Client: A tryptophan sits in a loop beside the strands of my target, a beta/gamma crystallin domain-containing protein from Streptomyces.

The target sequence is: MARRLTRPAEDRRAFVIDHVECRGGENFLKIWSHSDGRDSVDCYANRGRTDFGGWWVDRISTGNNDLIYYDENGDSVKIERWHDITFPNRPPKVTAIEIL

My starting minibinder, 94 residues long, is: QALITMTARGYILEILRPLRREGDRVILEAFLTPTDPDRDPDDLIAEAARKANARLLASEEEPDGYRLYLVVPAPSDDPNTWGLGNMTTRRLPQ

Computed backbone of the complex, before any changes:
Amino acid sequence: MARRLTRPAEDRRAFVIDHVECRGGENFLKIWSHSDGRDSVDCYANRGRTDFGGWWVDRISTGNNDLIYYDENGDSVKIERWHDITFPNRPPKVTAIEIL
Amino acid sequence: QALITMTARGYILEILRPLRREGDRVILEAFLTPTDPDRDPDDLIAEAARKANARLLASEEEPDGYRLYLVVPAPSDDPNTWGLGNMTTRRLPQ
């Protein structure tokens, strides 16, 4: 469950990434992932960060967005916009993502 | 100018560009910058290659780090699986 974190009572999401419909946009950050036998494709826009729930990421297309993802080991990886990245053998388990 | 920058404990690894595809493999050019002077560079290079799911083809010492040539698995014949992350850089101004 990628978004299950109880936030403080006031909503302080000044830099929370937008989770958007994937239809019609090559500009969006697009992430293909899987967990527990389920596949998901998620699209994001605008500067911000969100928890990703620890899913195994198979492919990333950055669109018009510079991405940092954070893995389960605490390492971070920056991928520049307009790139398509595939992880065929050892998908990272991604705990958070950020558009810069 | 790196396509991908990985920051790990003890080093930064920059994937600069794919050099060529050979069948089911892709050769990448990368650069490793040590950030922990107490660690053996050979250990850092080996760890970086392993985390990139890559085999080290060659390394060249430079004044500020190491240029690496990494072999990674290529995509399948399925056009939707692309190469290892970097074979498609350009399409793409809107």

How do they meet?

Consultant: Every structure and outcome here is a computed prediction, and none is an experimental measurement. That tryptophan, the target's Trp82, lies against the binder's Leu92 and Gln94. The binder's first strand pairs with the target's Ser76 and Lys78, and the binder's Lys51 forms a salt bridge with the target's Asp75.

Client: The first candidate is T5W. The binder's Thr5 shares a backbone hydrogen bond with the target's Lys78. What happens?

Consultant: Computed binding goes down. Tryptophan keeps that bond and leans on the target's Lys78 and Glu80, but a large ring may fit poorly among these charged side chains.

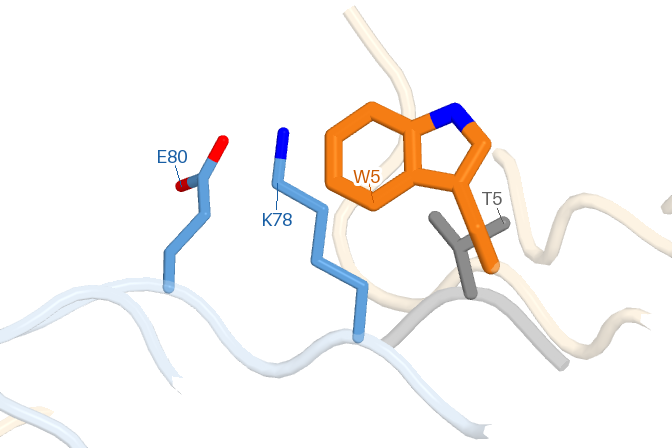
T5W near the target's Lys78 and Glu80, with the old side chain gray, the new one orange and target residues blue. Only one of the repeated predictions is pictured each time, with dashes for its possible hydrogen bonds; the description keeps to bonds found in a majority of the models.

Client: What about A2K? The binder's loop residue Ala2 only grazes the target's Glu80.

Consultant: The prediction is essentially level. Lysine also just grazes Glu80, so the opposite charges apparently form no useful pair.

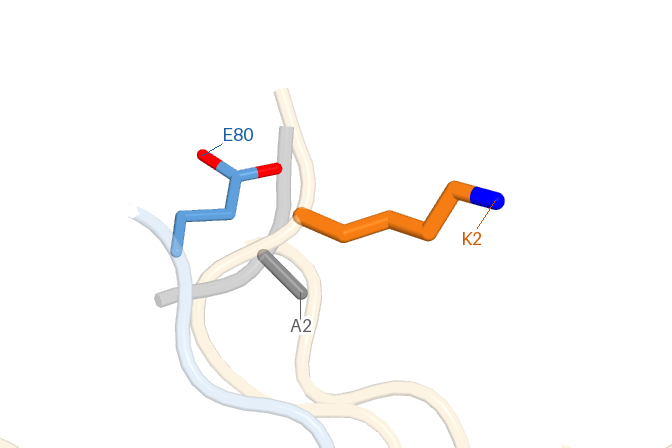
A2K beside the target's Glu80.

Client: Take R9H, G85Y and T88N together. The binder's Arg9 skims the target's Asp75, Gly85 has no steady contact, and Thr88 skims the target's Asp84.

Consultant: That is a poorer predicted binder. Asn88 gains a backbone bond to the target's Thr86 and rests against its Pro88, while the other positions engage no more than before. The contacts don't explain the loss.

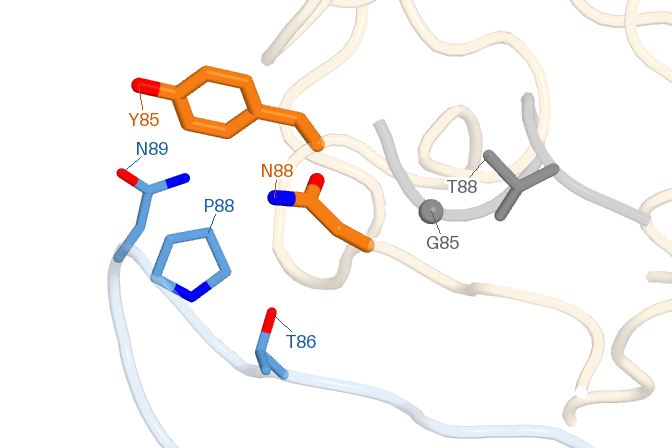
T88N and G85Y with the target's Thr86, Pro88 and Asn89, the old binder superposed on the new pose.

Client: And G85N alone, at that loop glycine with no steady partner?

Consultant: It comes out behind in the prediction. Asparagine merely brushes the target's Asn89, and may suit the loop's shape less well.

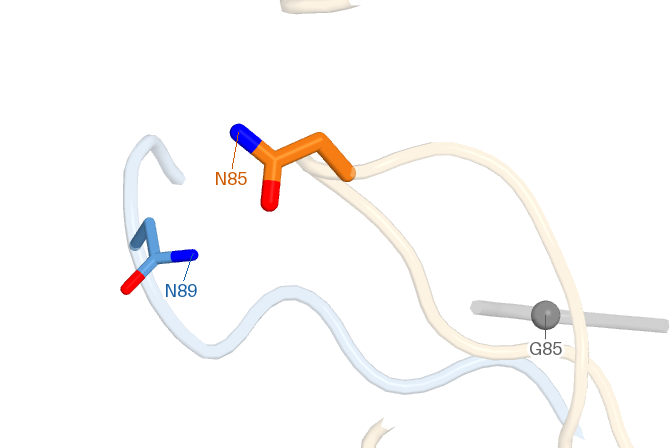
G85N near the target's Asn89.

Client: R9F replaces the binder arginine that skims the target's Asp75. How does it fare?

Consultant: Computed binding hardly moves. Phenylalanine is equally peripheral, suggesting that the positive charge contributes little.

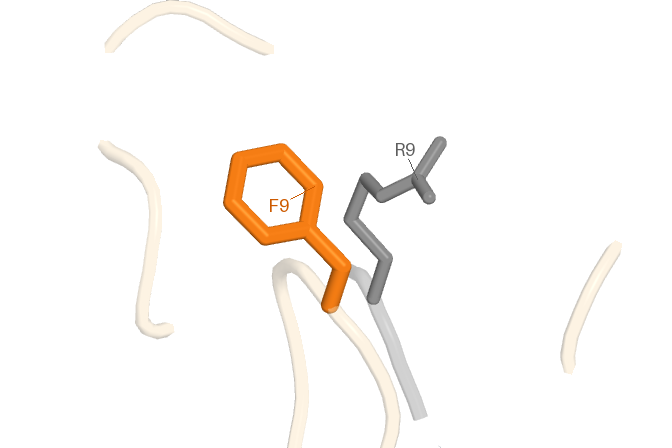
R9F, with no target residue near enough to draw.

Client: Consider M6F, G85E and T88V. The binder's Met6 lies against the target's Val77, Gly85 lacks a partner, and Thr88 skims the target's Asp84.

Consultant: This candidate outperforms in silico and becomes the running best. Phe6 stays against Val77, and Glu85 finds no steady partner. Val88, in the binder's seventh strand, makes a backbone bond to the target's Thr86 and meets its Pro88. The binder's Asn86 also gains a hydrogen bond to the backbone of the target's Arg90. Valine favors strands and suits a nonpolar proline ring, which may help, but asparagine made the same contacts, and no single substitution can claim the gain.

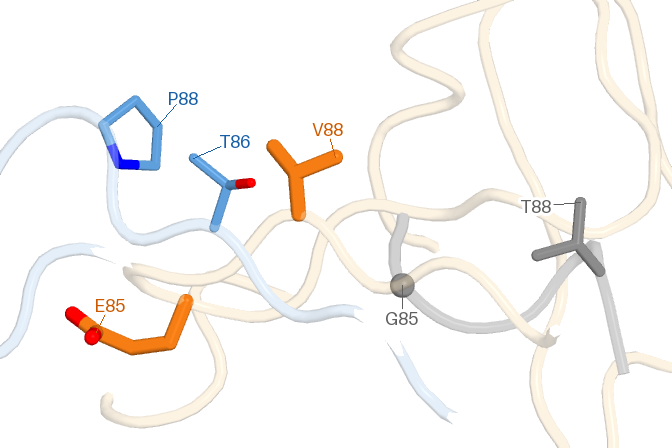
T88V and G85E with the target's Thr86 and Pro88, the old binder superposed on the new pose.

Client: On that design, what do A8P and R90S do? The binder's Ala8 grazes the target's Asp75, and the binder's Arg90 pairs by backbone with the target's Asp84.

Consultant: The pair is predicted to bind far more weakly, although both contacts persist. Proline lacks an amide hydrogen and may distort the first strand, while serine gives up a positive charge beside Asp84. Either could be responsible.

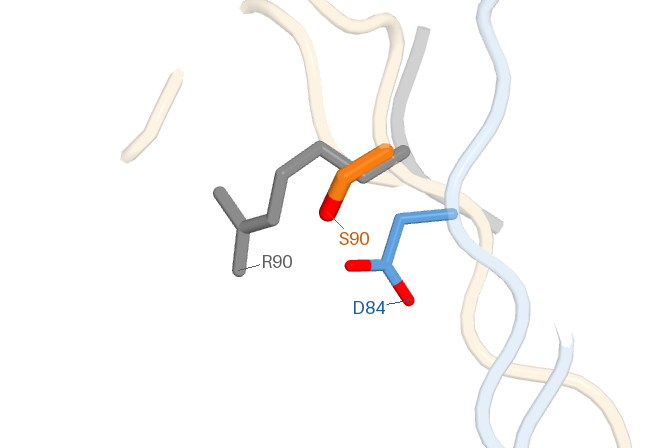
R90S beside the target's Asp84.

Client: How about A2V with Q94M? The binder's Ala2 grazes the target's Glu80, and Gln94 rests on the target's Trp82.

Consultant: They underperform in silico. Both positions keep their contacts, but the binder's Gln1 now hydrogen-bonds to Glu80 and its Leu3 leaves the target's His83. That rearrangement may be the cost.

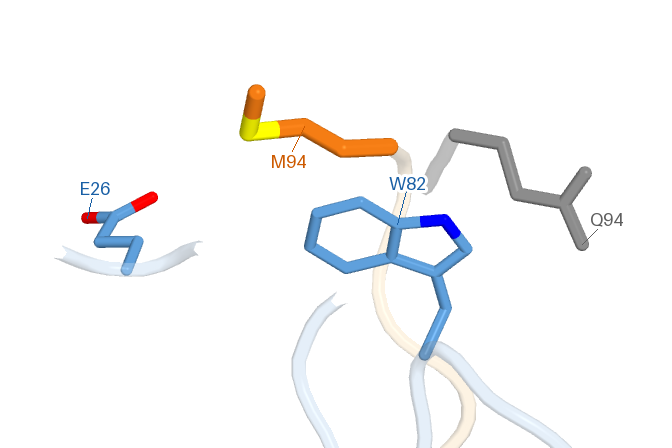
Q94M with the target's Glu26 and Trp82.

Client: Then T7L and N86Y? The binder's Thr7 pairs with the target's Ser76, and Asn86 bonds to the backbone of the target's Arg90.

Consultant: Computed binding drops sharply. Leu7 keeps the pairing and adds contact with Ser76. Tyr86 loses the hydrogen bond and only brushes the target's Thr86, Phe87, Pro88 and Arg90. The lost bond is a plausible cause, though leucine may contribute.

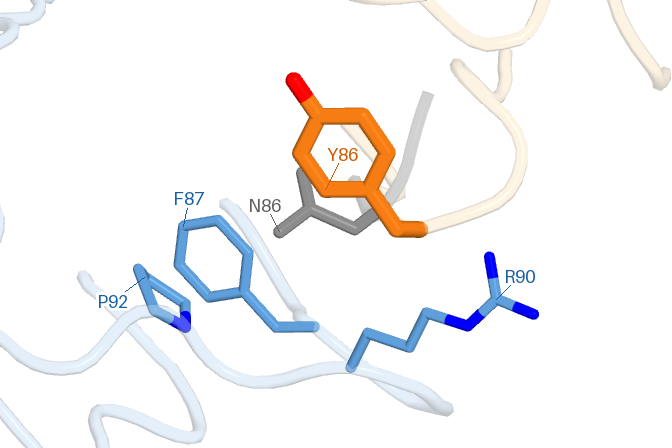
N86Y among the target's Phe87, Arg90 and Pro92.

Client: What of V88T and L92F? The binder's Val88 meets the target's Thr86 and Pro88. Leu92 shares a backbone bond with the target's Trp82 and nestles against it, His83 and Asp84.

Consultant: This one is predicted to bind more weakly. Neither new residue holds a steady target contact, which suggests that this stretch of the binder comes loose.

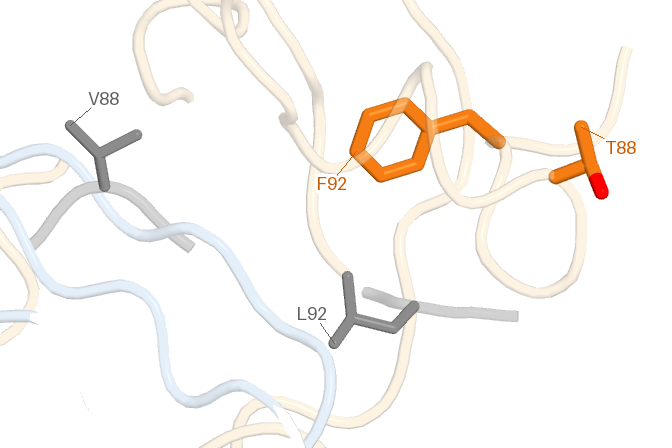
L92F and V88T, the old binder superposed on the new pose, with no target residue near enough to draw.

Client: T89V changes a threonine in the binder's seventh strand that touches the target's Ile85. What is the prediction?

Consultant: It is a far better predicted binder, and the new running best. Valine still touches Ile85. Swapping a hydroxyl for a methyl keeps the branched shape and probably gives isoleucine a better, fully nonpolar partner. The salt bridge from the binder's Lys51 to the target's Asp75 disappears, so it seems dispensable.

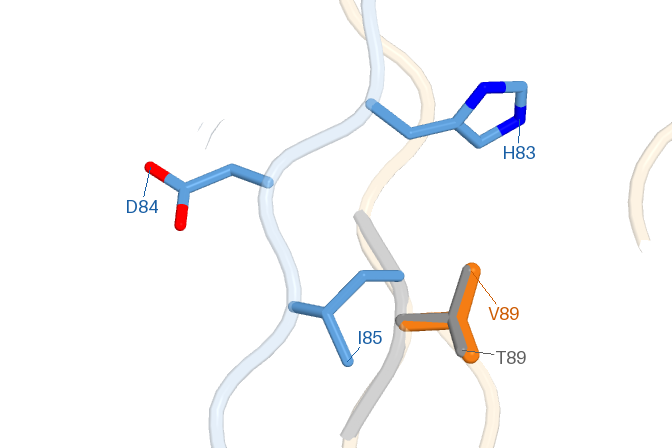
T89V with the target's His83, Asp84 and Ile85.

Client: Building on that, L32F and W82Y alter the binder's own Leu32 and Trp82, strand residues with no steady target contact. Do they matter?

Consultant: They come out ahead in the prediction, and both enter the running best. Neither new residue engages the target, so contacts don't explain it. An effect on the binder's fold is possible.

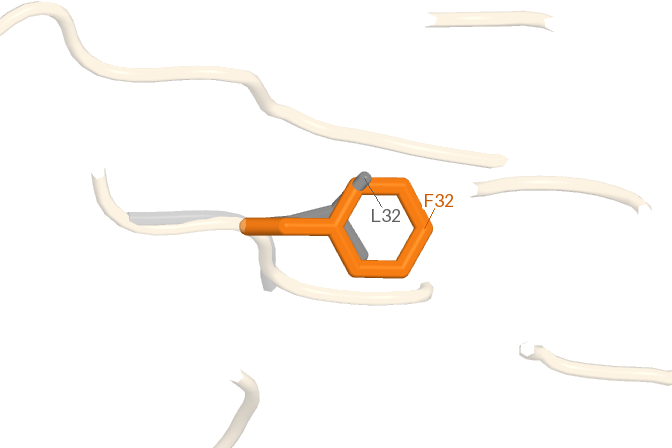
L32F, with no target residue near enough to draw.

Client: What if A2K joins N86Q? The binder's Ala2 grazes the target's Glu80, while Asn86 lies against the target's Phe87 and bonds to its Arg90 backbone.

Consultant: The candidate falls far behind in the prediction. Lys2 moves against the target's Trp82 and His83, and the binder's Leu3 and Ile4 shift their contacts. Gln86 touches Arg90 but loses the bond and Phe87. Since A2K alone was neutral earlier, suspicion falls on glutamine, perhaps too long for this spot.

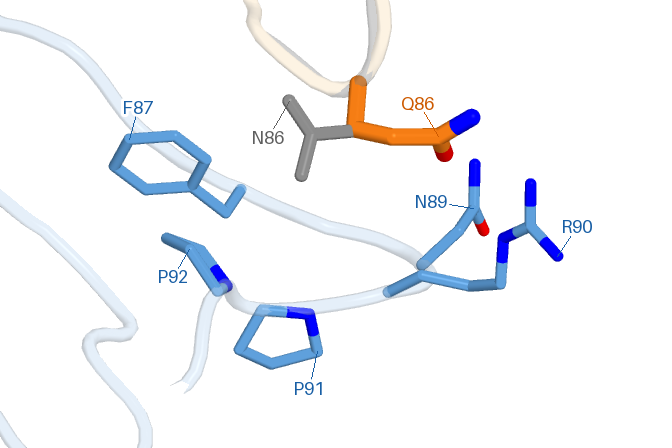
N86Q with the target's Phe87, Asn89, Arg90, Pro91 and Pro92.

Client: And L3Q with A8H? The binder's Leu3 pairs by backbone with the target's Glu80 and touches its His83, while Ala8 grazes the target's Asp75.

Consultant: Predicted binding stays about the same. Gln3 preserves leucine's contacts, and His8 adds a hydrogen bond to Asp75. An exposed bond competes with water, which may explain the lack of gain.

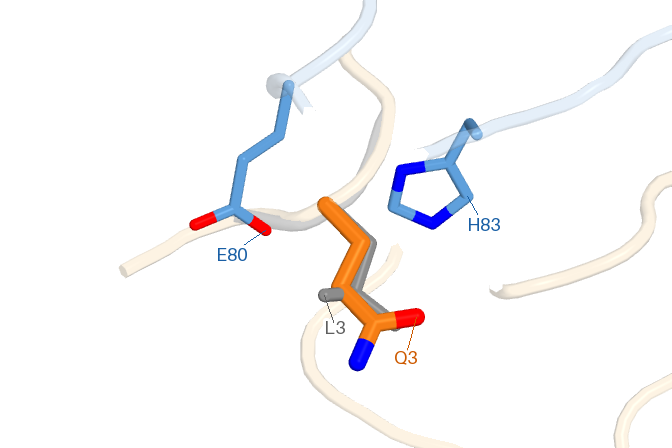
L3Q beside the target's Glu80 and His83.

Client: What does R91T do, where the binder's Arg91 rests against the target's His83?

Consultant: It ties with the running best in silico. Threonine keeps the contact and adds a hydrogen bond to His83, so arginine's length and charge appear unnecessary.

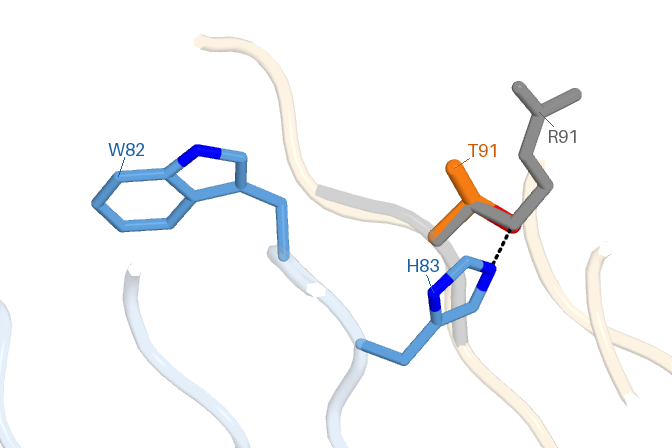
R91T with the target's Trp82 and His83.

Client: Suppose L3R, R91Q and Q94M come together. The binder's Leu3 and Arg91 touch the target's His83, Leu3 also pairs with its Glu80, and Gln94 touches its Trp82.

Consultant: There is no real change in computed binding. All those contacts survive, suggesting tolerant positions. This also hints that A2V was the trouble in the earlier pairing with Q94M.

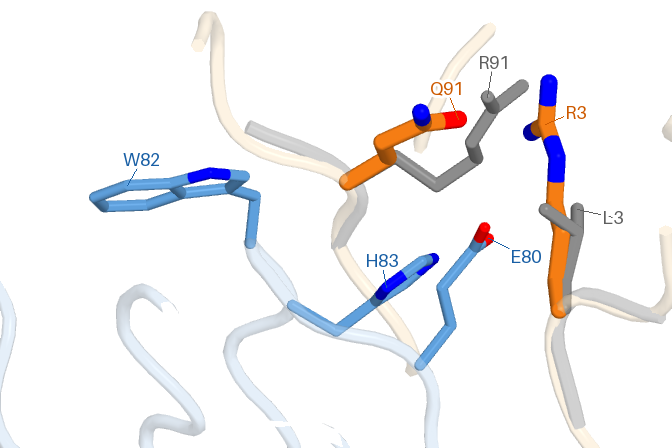
L3R and R91Q with the target's Glu80, Trp82 and His83.

Client: How do N86Y and L92F combine? The binder's Asn86 engages the target's Phe87 and Arg90, and Leu92 engages the target's Trp82, His83 and Asp84.

Consultant: They make a much poorer predicted binder. Tyr86 touches Arg90 but loses the hydrogen bond and Phe87, and Phe92 loses His83. Both rings may be too bulky. The binder's Lys51 regains its salt bridge to the target's Asp75 without rescuing the result.

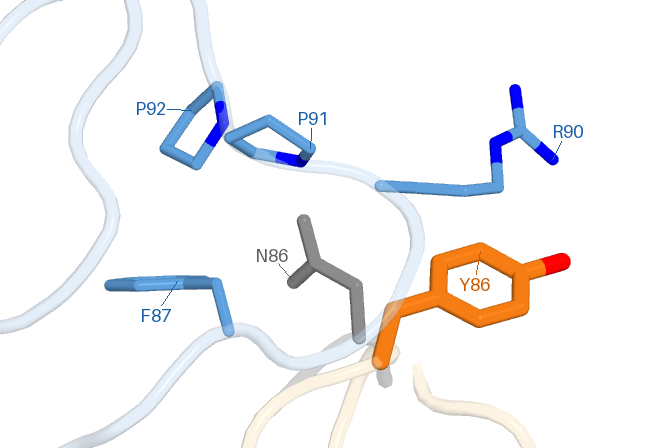
N86Y with the target's Phe87, Arg90, Pro91 and Pro92.

Client: What about I4F, R9E and L92F? The binder's Ile4 brushes the target's Val77, Lys78 and Ile85, Arg9 skims its Asp75, and Leu92 sits against its Trp82, His83 and Asp84.

Consultant: The combination underperforms badly in silico. Phe4 presses against the target's Ile79, His83 and Ile85, Glu9 puts a like charge near Asp75, and the binder's Lys51 bridge returns. Phe92 again loses His83, making it a recurring suspect, though it is never tested alone.

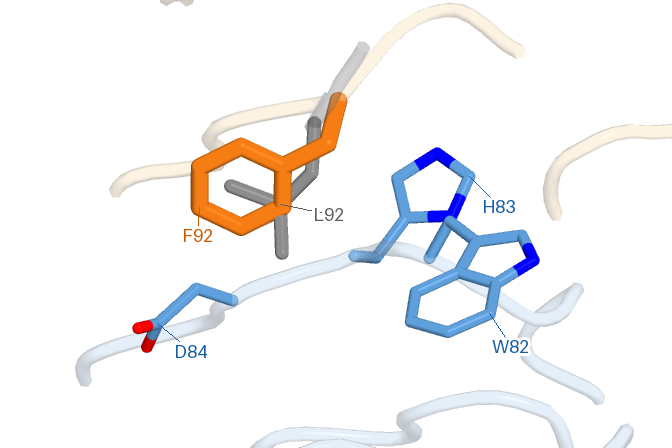
L92F with the target's Trp82, His83 and Asp84.

Client: And A8L, R91A and Q94A? The binder's Ala8 grazes the target's Asp75, Arg91 touches its His83, and Gln94 its Trp82.

Consultant: The prediction is about even. Leu8 reaches Asp75, Ala91 only skims His83 and Trp82, and Ala94 still touches Trp82. Long side chains at binder positions 91 and 94 seem to add little.

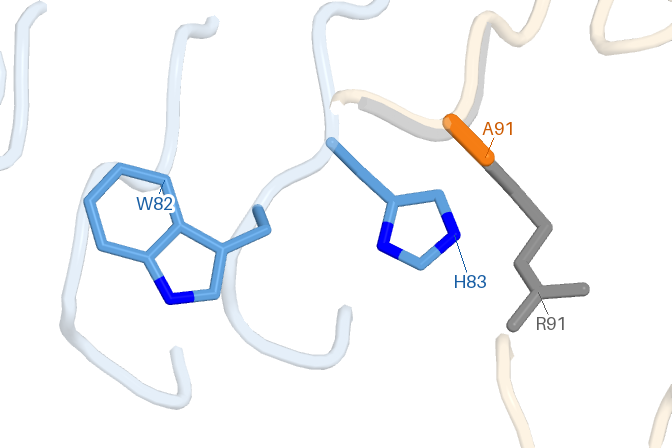
R91A near the target's Trp82 and His83.

Client: Which design is best overall?

Consultant: The one carrying M6F, L32F, W82Y, G85E, T88V and T89V. It is predicted to bind far more tightly than the start, with a confidently modelled interface.

Its sequence is: QALITFTARGYILEILRPLRREGDRVILEAFFTPTDPDRDPDDLIAEAARKANARLLASEEEPDGYRLYLVVPAPSDDPNTYGLENMVVRRLPQ

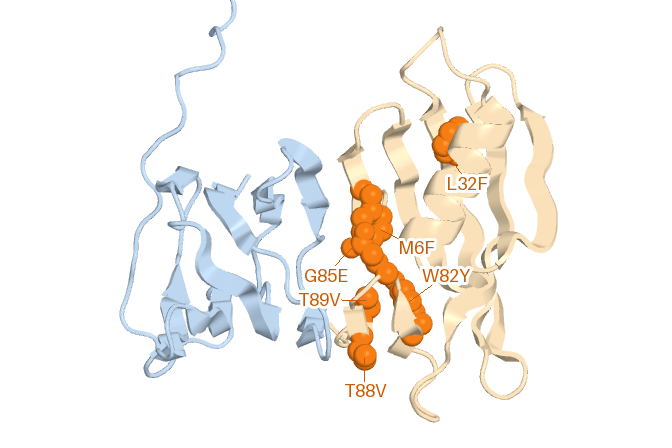
The final complex, with the target pale blue, the binder pale orange and side chains that differ from the start as orange spheres.

Client: So what does this target want?

Consultant: The predictions favor backbone pairing along two stretches. Binder residues 3, 5 and 7 pair with the target's Glu80, Lys78 and Ser76, and binder residues 88, 90 and 92 with its Thr86, Asp84 and Trp82.

Around these, they favor nonpolar side chains. The clearest case is the binder's Val89 against the target's Ile85. Less directly supported are Phe6 against the target's Val77, Met87 against its Ile85 and Phe87, Val88 against its Pro88, and Leu92 against its Trp82 and His83. They also favor keeping the short, polar Asn86 for the target's Arg90 backbone, and the binder's Arg90 for a salt bridge with the target's Asp84.

Binder positions 3, 91 and 94 appear tolerant, and extra contacts with the target's Asp75 bring no evident gain. The predictions argue against tryptophan at binder position 5 and asparagine at 85. On evidence from combined substitutions only, they also discourage proline in the first strand, longer side chains at 86 and phenylalanine at 92.